Substitutions in a minibinder against an Acinetobacter CdiI protein

The target was a CdiI immunity protein domain-containing protein from Acinetobacter.

Target sequence: MTVLSVGDNEEVIHFFMGVSSHFESVFKNSKLDVNSLINSYYSKFTNERFVGIYGLAPENQELWEHWGYFEVALRVYYYEVLNHTPDKLAYIKWLNNFIEEYRTRQI

Starting binder sequence: MTPREQRILALEGRLRYYENMIAGKSAQFRSAVRQLNAAEAAGDAGSPANKQLQFDLGNEIVALEGQIETAKMMKRLRERLLAAARA

Here is the predicted structure of the unmutated complex.
């Protein structure tokens, strides 16, 4: 079982534990190693060199808390499961369609 | 001031931060719900413009729900740490 590796900040660790639970709730029966996907996401999007290739700033706790567990779980899925490179417009288009489908299934 | 007292004050400040965030996002949530209900009840509810508004509001509501849940859980963590610091 993969342990979360998202630095040593207690609040950030707690946040990504919430992301992990939300991911499993949203993508039920996926059989994915969610903590490994979160570790990969965290490593990439906090790395100034990686995000700089795409003109982005490194992500941080303030940004993740603004987005919340649900959106961060979807970002982990989009970038780590679907293996997309950072592309804001493509992500937003996918996100909006996913949320609409997700919202209608909650009936 | 002692290190323990400094930690307690910092934790209290972080609790106020989360309380303010929850209140603000909850107000936004209630406003979005009211707007969605009004858009769905309007005479032009089926128009392309109104359908787009309904889509945008629905997505905003889902996002705010997640943001509020996150803020509540982060507040709960700080409450546990504060109780431990005061013990």
């Amino acid at each position: 079982m993969t342990v979360l590796s998202v630095g040593d900040n207690e609040e950030v660790i707690h946040f990504f534990m919430g992301v992990s639970s939300h991911f499993e709730s949203v993508f039920k029966n996926s059989k994915l190693d969610v903590n490994s996907l979160i570790n990969s996401y965290y490593s990439k999007f906090t790395n100034e060199r990686f995000v700089g290739i795409y003109g982005l700033a490194p992500e941080n706790q303030e940004l993740w808390e603004h987005w919340g567990y649900f959106e961060v779980a979807l970002r982990v899925y989009y970038y780590e499961v679907l293996n997309h490179t950072p592309d804001k417009l493509a992500y937003i288009k996918w996100l909006n369609n996913f949320i609409e489908e997700y919202r209608t299934r909650q009936i | 001031m002692t290190p323990r007292e400094q930690r307690i004050l910092a934790l209290e400040g972080r609790l106020r931060y989360y309380e303010n965030m929850i209140a603000g996002k909850s107000a936004q949530f209630r406003s979005a719900v009211r707007q969605l209900n009004a858009a769905e009840a309007a005479g032009d509810a089926g128009s392309p413009a109104n359908k787009q508004l309904q889509f945008d509001l629905g997505n905003e509501i889902v996002a705010l729900e997640g943001q509020i849940e996150t803020a509540k859980m982060m507040k709960r963590l700080r409450e546990r740490l504060l109780a431990a610091a005061r013990a």

All structures here were computer models of the binder with its target, and all binding outcomes were predicted from them rather than measured.

The first trial put aspartate in place of Gly58, in the binder's second helix. The predicted outcome was a loss of affinity. Neither version could be placed reliably on the target, so no contact explained the loss. The starting design remained the reference, meaning the best design so far, on which each trial was built and against which it was judged.

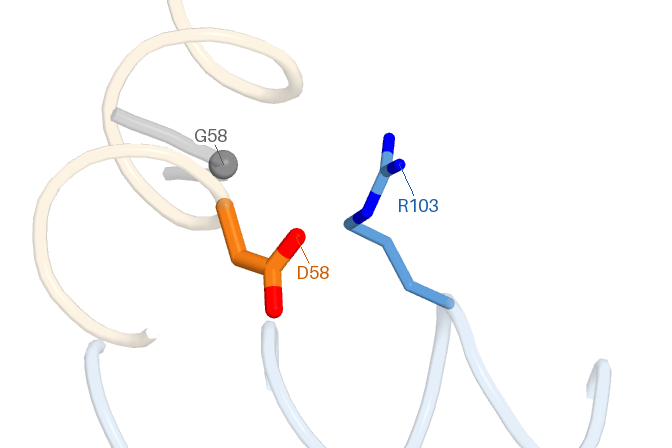
Aspartate in place of binder Gly58 near target Arg103, with the old residue in gray, the new one in orange and the target's residues in blue. Each close-up shows one of several predicted models, with close polar atoms joined by dashes; only those that persist from model to model count as bonds in the text.

It was alanine in place of Leu77 that the second trial examined, and predicted binding worsened. The substitution removed most of a hydrophobic side chain from the second helix, but with the binding arrangement still uncertain, what that side chain had touched was unknown. Leucine stayed.

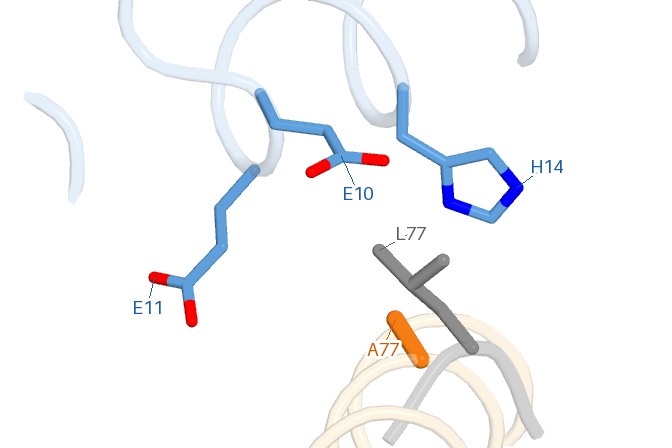
Alanine in place of binder Leu77, with target Glu10, Glu11 and His14.

With isoleucine in place of Leu81, the binder of the third trial was predicted to bind about equally well. These side chains share their size and hydrophobic character, which may be why little changed. Neither model gave trustworthy contacts, and the substitution was not kept.

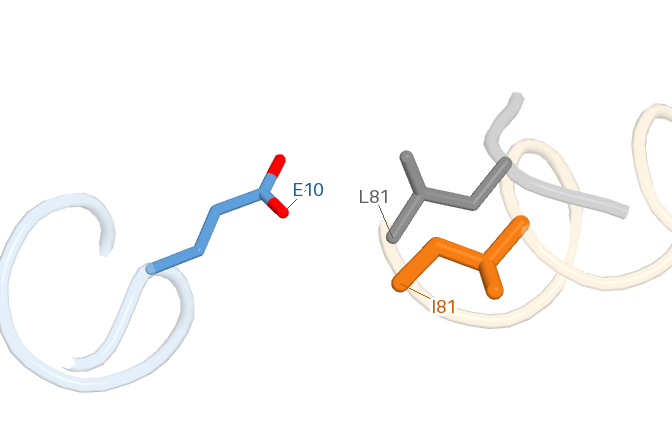
Isoleucine in place of binder Leu81, with target Glu10.

The fourth substitution, phenylalanine in place of Gln67, was predicted to hurt binding. It exchanged a polar amide in the second helix for a bulky aromatic ring. The binder still had no well-defined position on the target, leaving the cause open, and the reference stood.

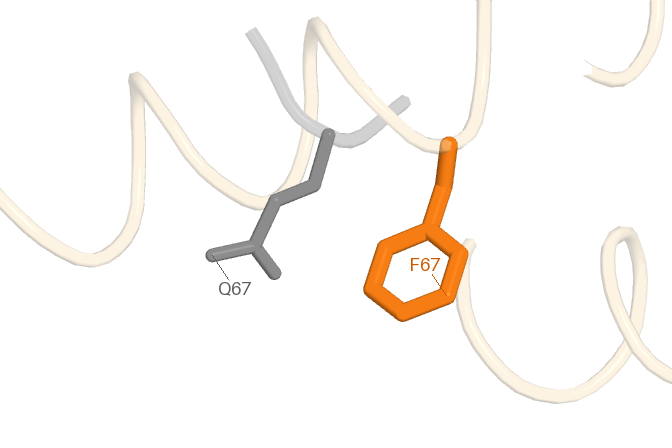
Phenylalanine in place of binder Gln67, with the two binders overlaid.

The fifth trial put tyrosine in place of Leu77, and the predicted outcome was essentially unchanged affinity. Beside the alanine result, this suggested that bulk mattered here, although there were no dependable contacts to support the idea. Leucine was retained.

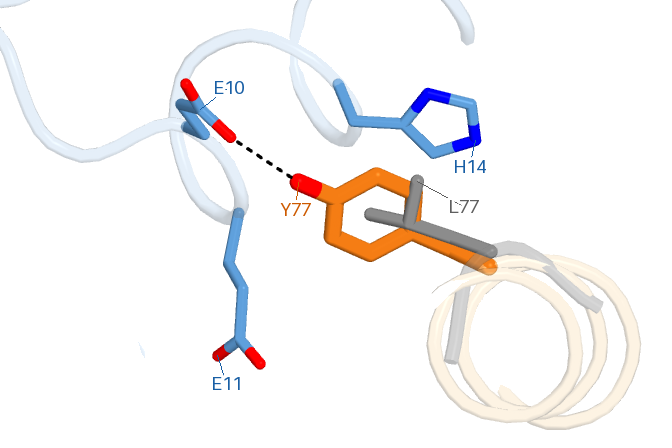
Tyrosine in place of binder Leu77, with target Glu10, Glu11 and His14.

In the sixth trial it was isoleucine in place of Arg78, and predicted binding improved greatly. The model now showed a well-defined complex, with Ile78 resting against the target's Glu11. Arginine might have seemed the natural partner for a glutamate, but glutamate also has a short hydrocarbon stretch, against which a compact nonpolar side chain may have fitted better. That contact alone hardly explained so large a gain. This variant became the reference.

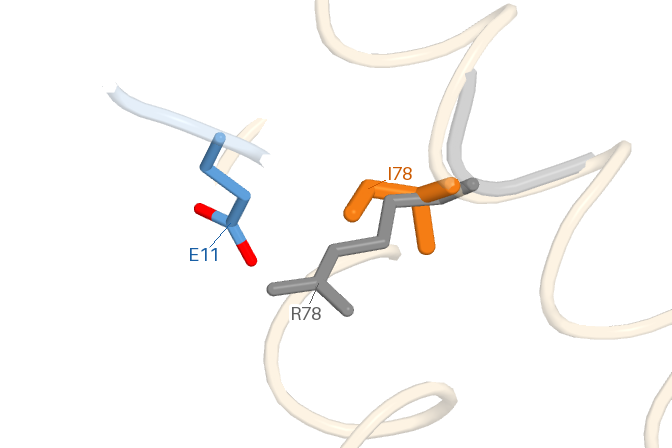
Isoleucine in place of binder Arg78, with target Glu11.

Given alanine in place of Tyr18 and serine in place of Gly66, the binder of the seventh trial was expected to bind far worse. Tyr18, in the first helix, had hydrogen-bonded to the target's Glu11 and Glu65 and leaned on the latter, while Gly66 had just grazed the target's Gly68, Tyr69 and Phe70. Neither new residue held a lasting contact, and the binder sat differently. Lost bonds or crowding where the glycine had been could each have been responsible. Both substitutions were discarded.

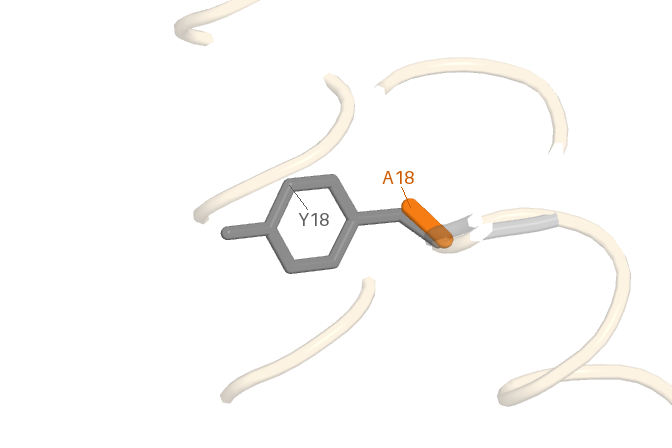
Alanine in place of binder Tyr18, with the two binders overlaid.

The eighth trial's substitution, tyrosine in place of Arg14, hurt predicted binding badly. From the first helix, Arg14 had formed a salt bridge with the target's Glu11. Tyrosine found no stable partner and the binder shifted, suggesting that the positive charge had helped anchor it on this acidic surface. Arginine stayed.

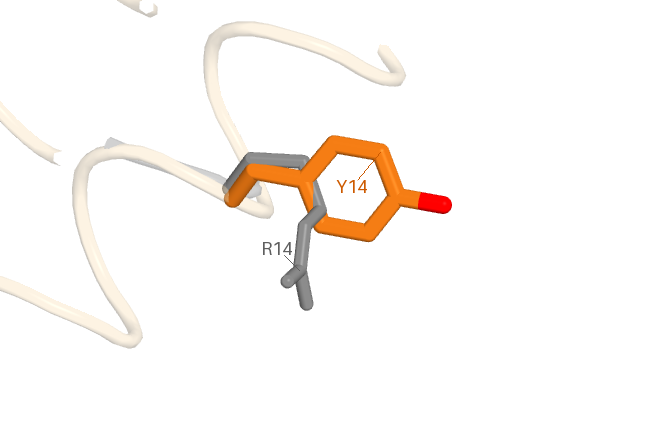
Tyrosine in place of binder Arg14, with the two binders overlaid.

The ninth trial combined tryptophan in place of Glu69 with tyrosine in place of Met73. The predicted outcome was a large loss of affinity. Both original residues had lain against the target's Tyr69, with the methionine also reaching its His14 and Gly18. The variant could no longer be placed reliably. Two large rings may have overfilled the space, but neither could be blamed separately, and neither was kept.

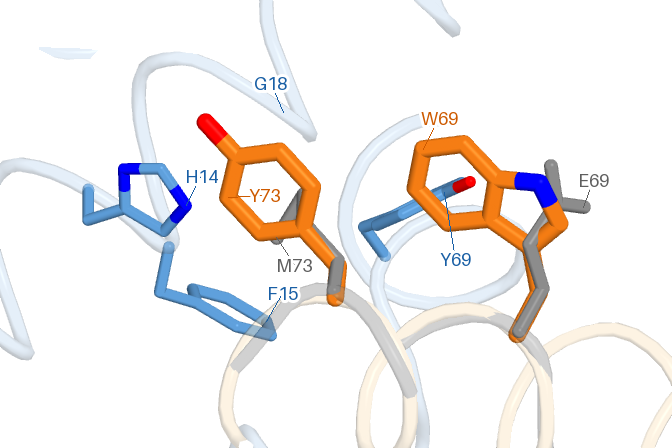
Tryptophan in place of binder Glu69 and tyrosine in place of Met73, overlaid on the reference, with target His14, Phe15, Gly18 and Tyr69.

It was glutamate in place of Leu77 that the tenth trial tested, and modelled binding worsened sharply. Leucine had nestled against the target's Glu11 and His14, whereas the glutamate variant gave no dependable complex. The substitution plausibly both removed nonpolar packing and brought a repelling charge near the target's Glu10 and Glu11. It was dropped.

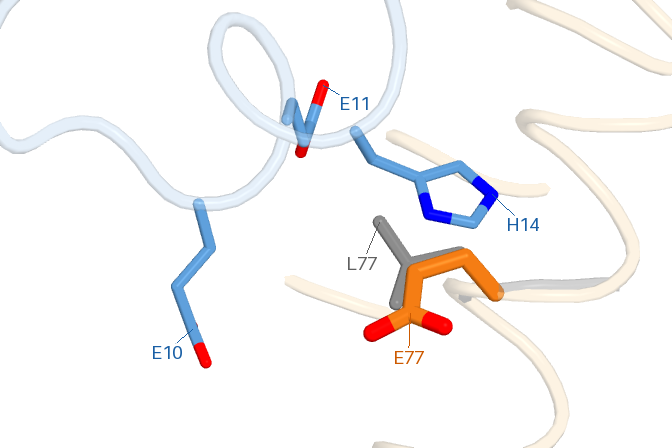
Glutamate in place of binder Leu77, overlaid on the reference, with target Glu10, Glu11 and His14.

With aspartate in place of Met73, in the eleventh trial, the binder was predicted to bind far better. Methionine had simply packed against the target's His14, Gly18 and Tyr69. Aspartate still touched that tyrosine and now hydrogen-bonded to both it and the histidine. Elsewhere, binder Arg14 gained packing against target Glu11, and binder Glu69 gained a hydrogen bond to target His22. Histidine and tyrosine rings carry polar groups, which a short carboxylate probably satisfied better than methionine could. This variant, carrying Ile78 and Asp73, became the reference.

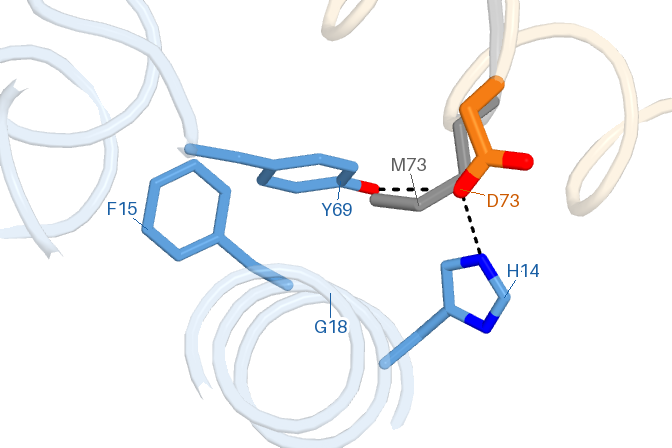
Aspartate in place of binder Met73, with target His14, Phe15, Gly18 and Tyr69.

Threonine in place of Asn59, the twelfth trial's substitution, was about neutral for predicted binding. Asparagine, in the second helix, had only brushed the target's Asn96, Ile99, Glu100 and Arg103. Threonine settled against Ile99 of that group, apparently to little benefit, and was not adopted.

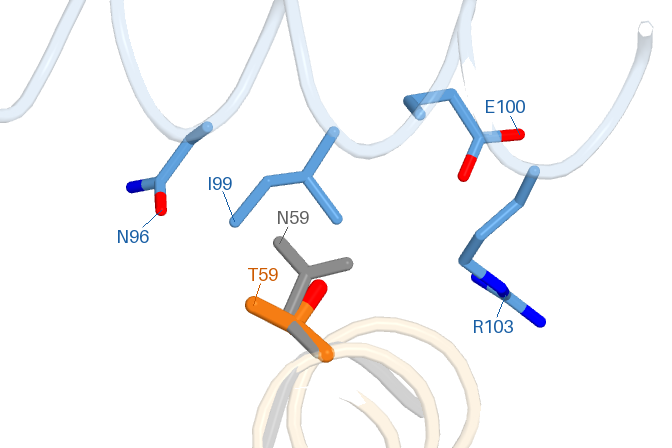
Threonine in place of binder Asn59, with target Asn96, Ile99, Glu100 and Arg103.

The thirteenth trial put leucine in place of Asn59, and the predicted outcome was again no real change in affinity. The larger side chain turned light touches into packing against the target's Asn96 and Ile99. Since three rather different residues fared alike, the position seemed tolerant, and the reference kept asparagine.

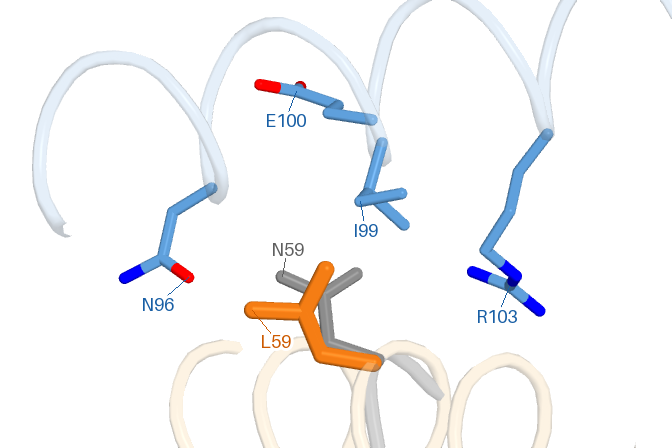
Leucine in place of binder Asn59, with target Asn96, Ile99, Glu100 and Arg103.

In the fourteenth trial it was lysine in place of Val62, and predicted binding became much worse. Valine had sat against the target's Phe70, Ile99 and Arg103, but with lysine the binder's placement became uncertain. A long, positive side chain was probably ill suited to a hydrophobic patch bordered by an arginine. Valine stayed.

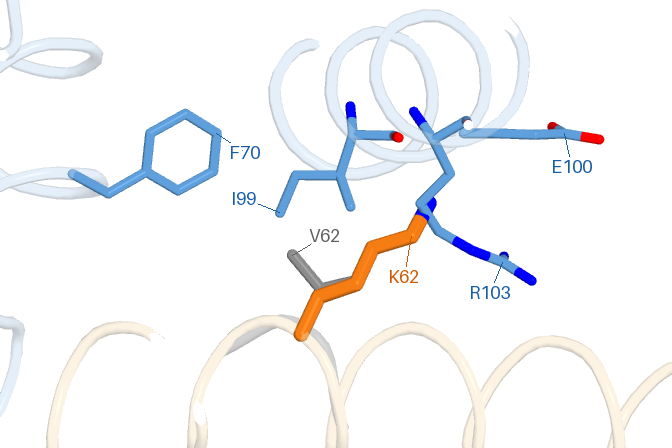
Lysine in place of binder Val62, overlaid on the reference, with target Phe70, Ile99, Glu100 and Arg103.

When the fifteenth trial put threonine in place of Tyr17 and isoleucine in place of Met74, the binder was expected to bind far worse. Tyr17 had hydrogen-bonded to target Glu65, while threonine made no persistent contact. Met74 had rested on target Glu11 and Phe15, while isoleucine met target Glu65 instead. The binder also lost the salt bridge from Arg7 to target Glu10, along with Arg14's packing and Tyr18's hydrogen bond at target Glu11. The disturbance could not be assigned to either substitution alone, and both were dropped.

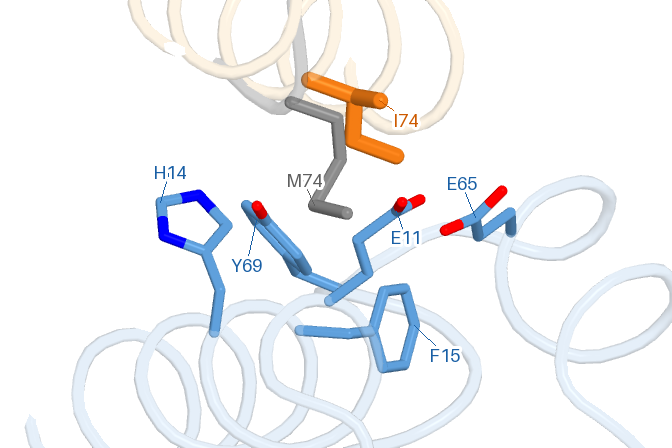
Isoleucine in place of binder Met74, with target Glu11, His14, Phe15, Glu65 and Tyr69.

The sixteenth trial's pair, phenylalanine in place of Tyr18 and leucine in place of Ala63, helped predicted binding. Lacking the hydroxyl, phenylalanine gave up the hydrogen bonds to target Glu11 and Glu65 but still lay against the latter. Leucine reached the target's Phe70 and Ile99, where alanine had made no lasting contact, and binder Met21 gained packing against target Glu65. Fuller coverage of the hydrophobic patch may have outweighed the lost bonds, though neither substitution was tested alone. Both entered the reference.

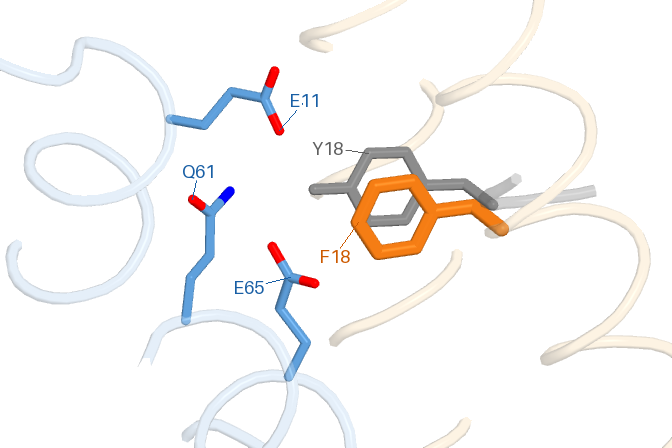
Phenylalanine in place of binder Tyr18, with target Glu11, Gln61 and Glu65.

The seventeenth trial put tyrosine in place of Ala10 and aspartate in place of Asn20, both in the first helix. The predicted outcome was about the same affinity. Neither original residue had consistently touched the target. Tyrosine now packed against and hydrogen-bonded to target Glu11, while aspartate remained without a partner. The contacts did not explain why no gain followed, and the pair was not kept.

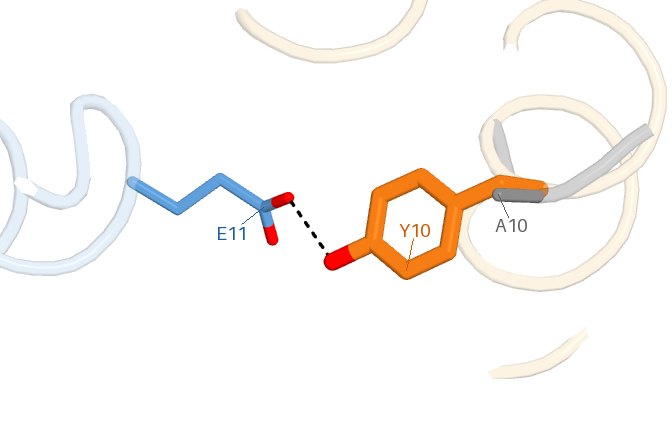
Tyrosine in place of binder Ala10, with target Glu11.

It was tyrosine in place of Leu77 that the eighteenth trial revisited, and predicted binding held. Like leucine, tyrosine lay against the target's Glu11 and His14, suggesting that either large, uncharged side chain could cover this surface. The reference was unchanged.

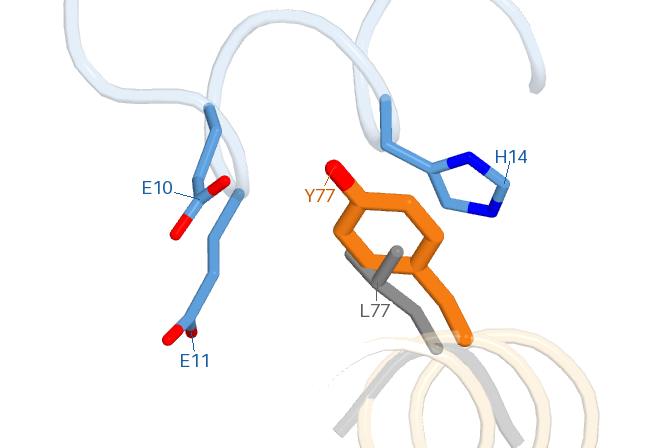
Tyrosine in place of binder Leu77, with target Glu10, Glu11 and His14.

The best design overall was that of the sixteenth trial. It differed from the start by Phe18, Leu63, Asp73 and Ile78, and was predicted to bind far better.

Final binder sequence: MTPREQRILALEGRLRYFENMIAGKSAQFRSAVRQLNAAEAAGDAGSPANKQLQFDLGNEIVLLEGQIETAKDMKRLIERLLAAARA

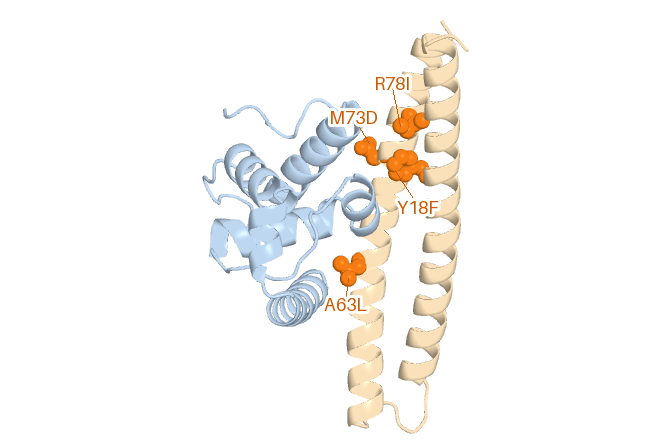
The whole final complex, with the target in pale blue, the binder in pale orange and the side chains that differ from the start as orange spheres.

Taken together, the predictions favored a binder matched to three parts of the target. At the acidic surface of target Glu10, Glu11 and Glu65, the best binder formed salt bridges through Arg7 and Arg14, a hydrogen bond through Tyr17, and packing through Phe18, Met21, Met74, Leu77, Ile78 and Leu81. Positive charge was favored at binder position 14, yet isoleucine beat arginine at 78, and 77 preferred a large, uncharged side chain. At target His14, His22 and Tyr69, the models favored hydrogen-bond acceptors, above all the binder's short Asp73, supported by its Glu69. At target Phe70 and Ile99, they favored aliphatic side chains such as the binder's Val62 and Leu63, while nearby position 59 allowed some freedom.

In the binder, the predictions argued against lysine at 62, glutamate at 77 and tyrosine at 14. They also disfavored the paired substitutions that put large rings at 69 and 73 or removed the ring from 17 or 18 and, without reliable structures to show why, aspartate at 58, phenylalanine at 67 and alanine at 77.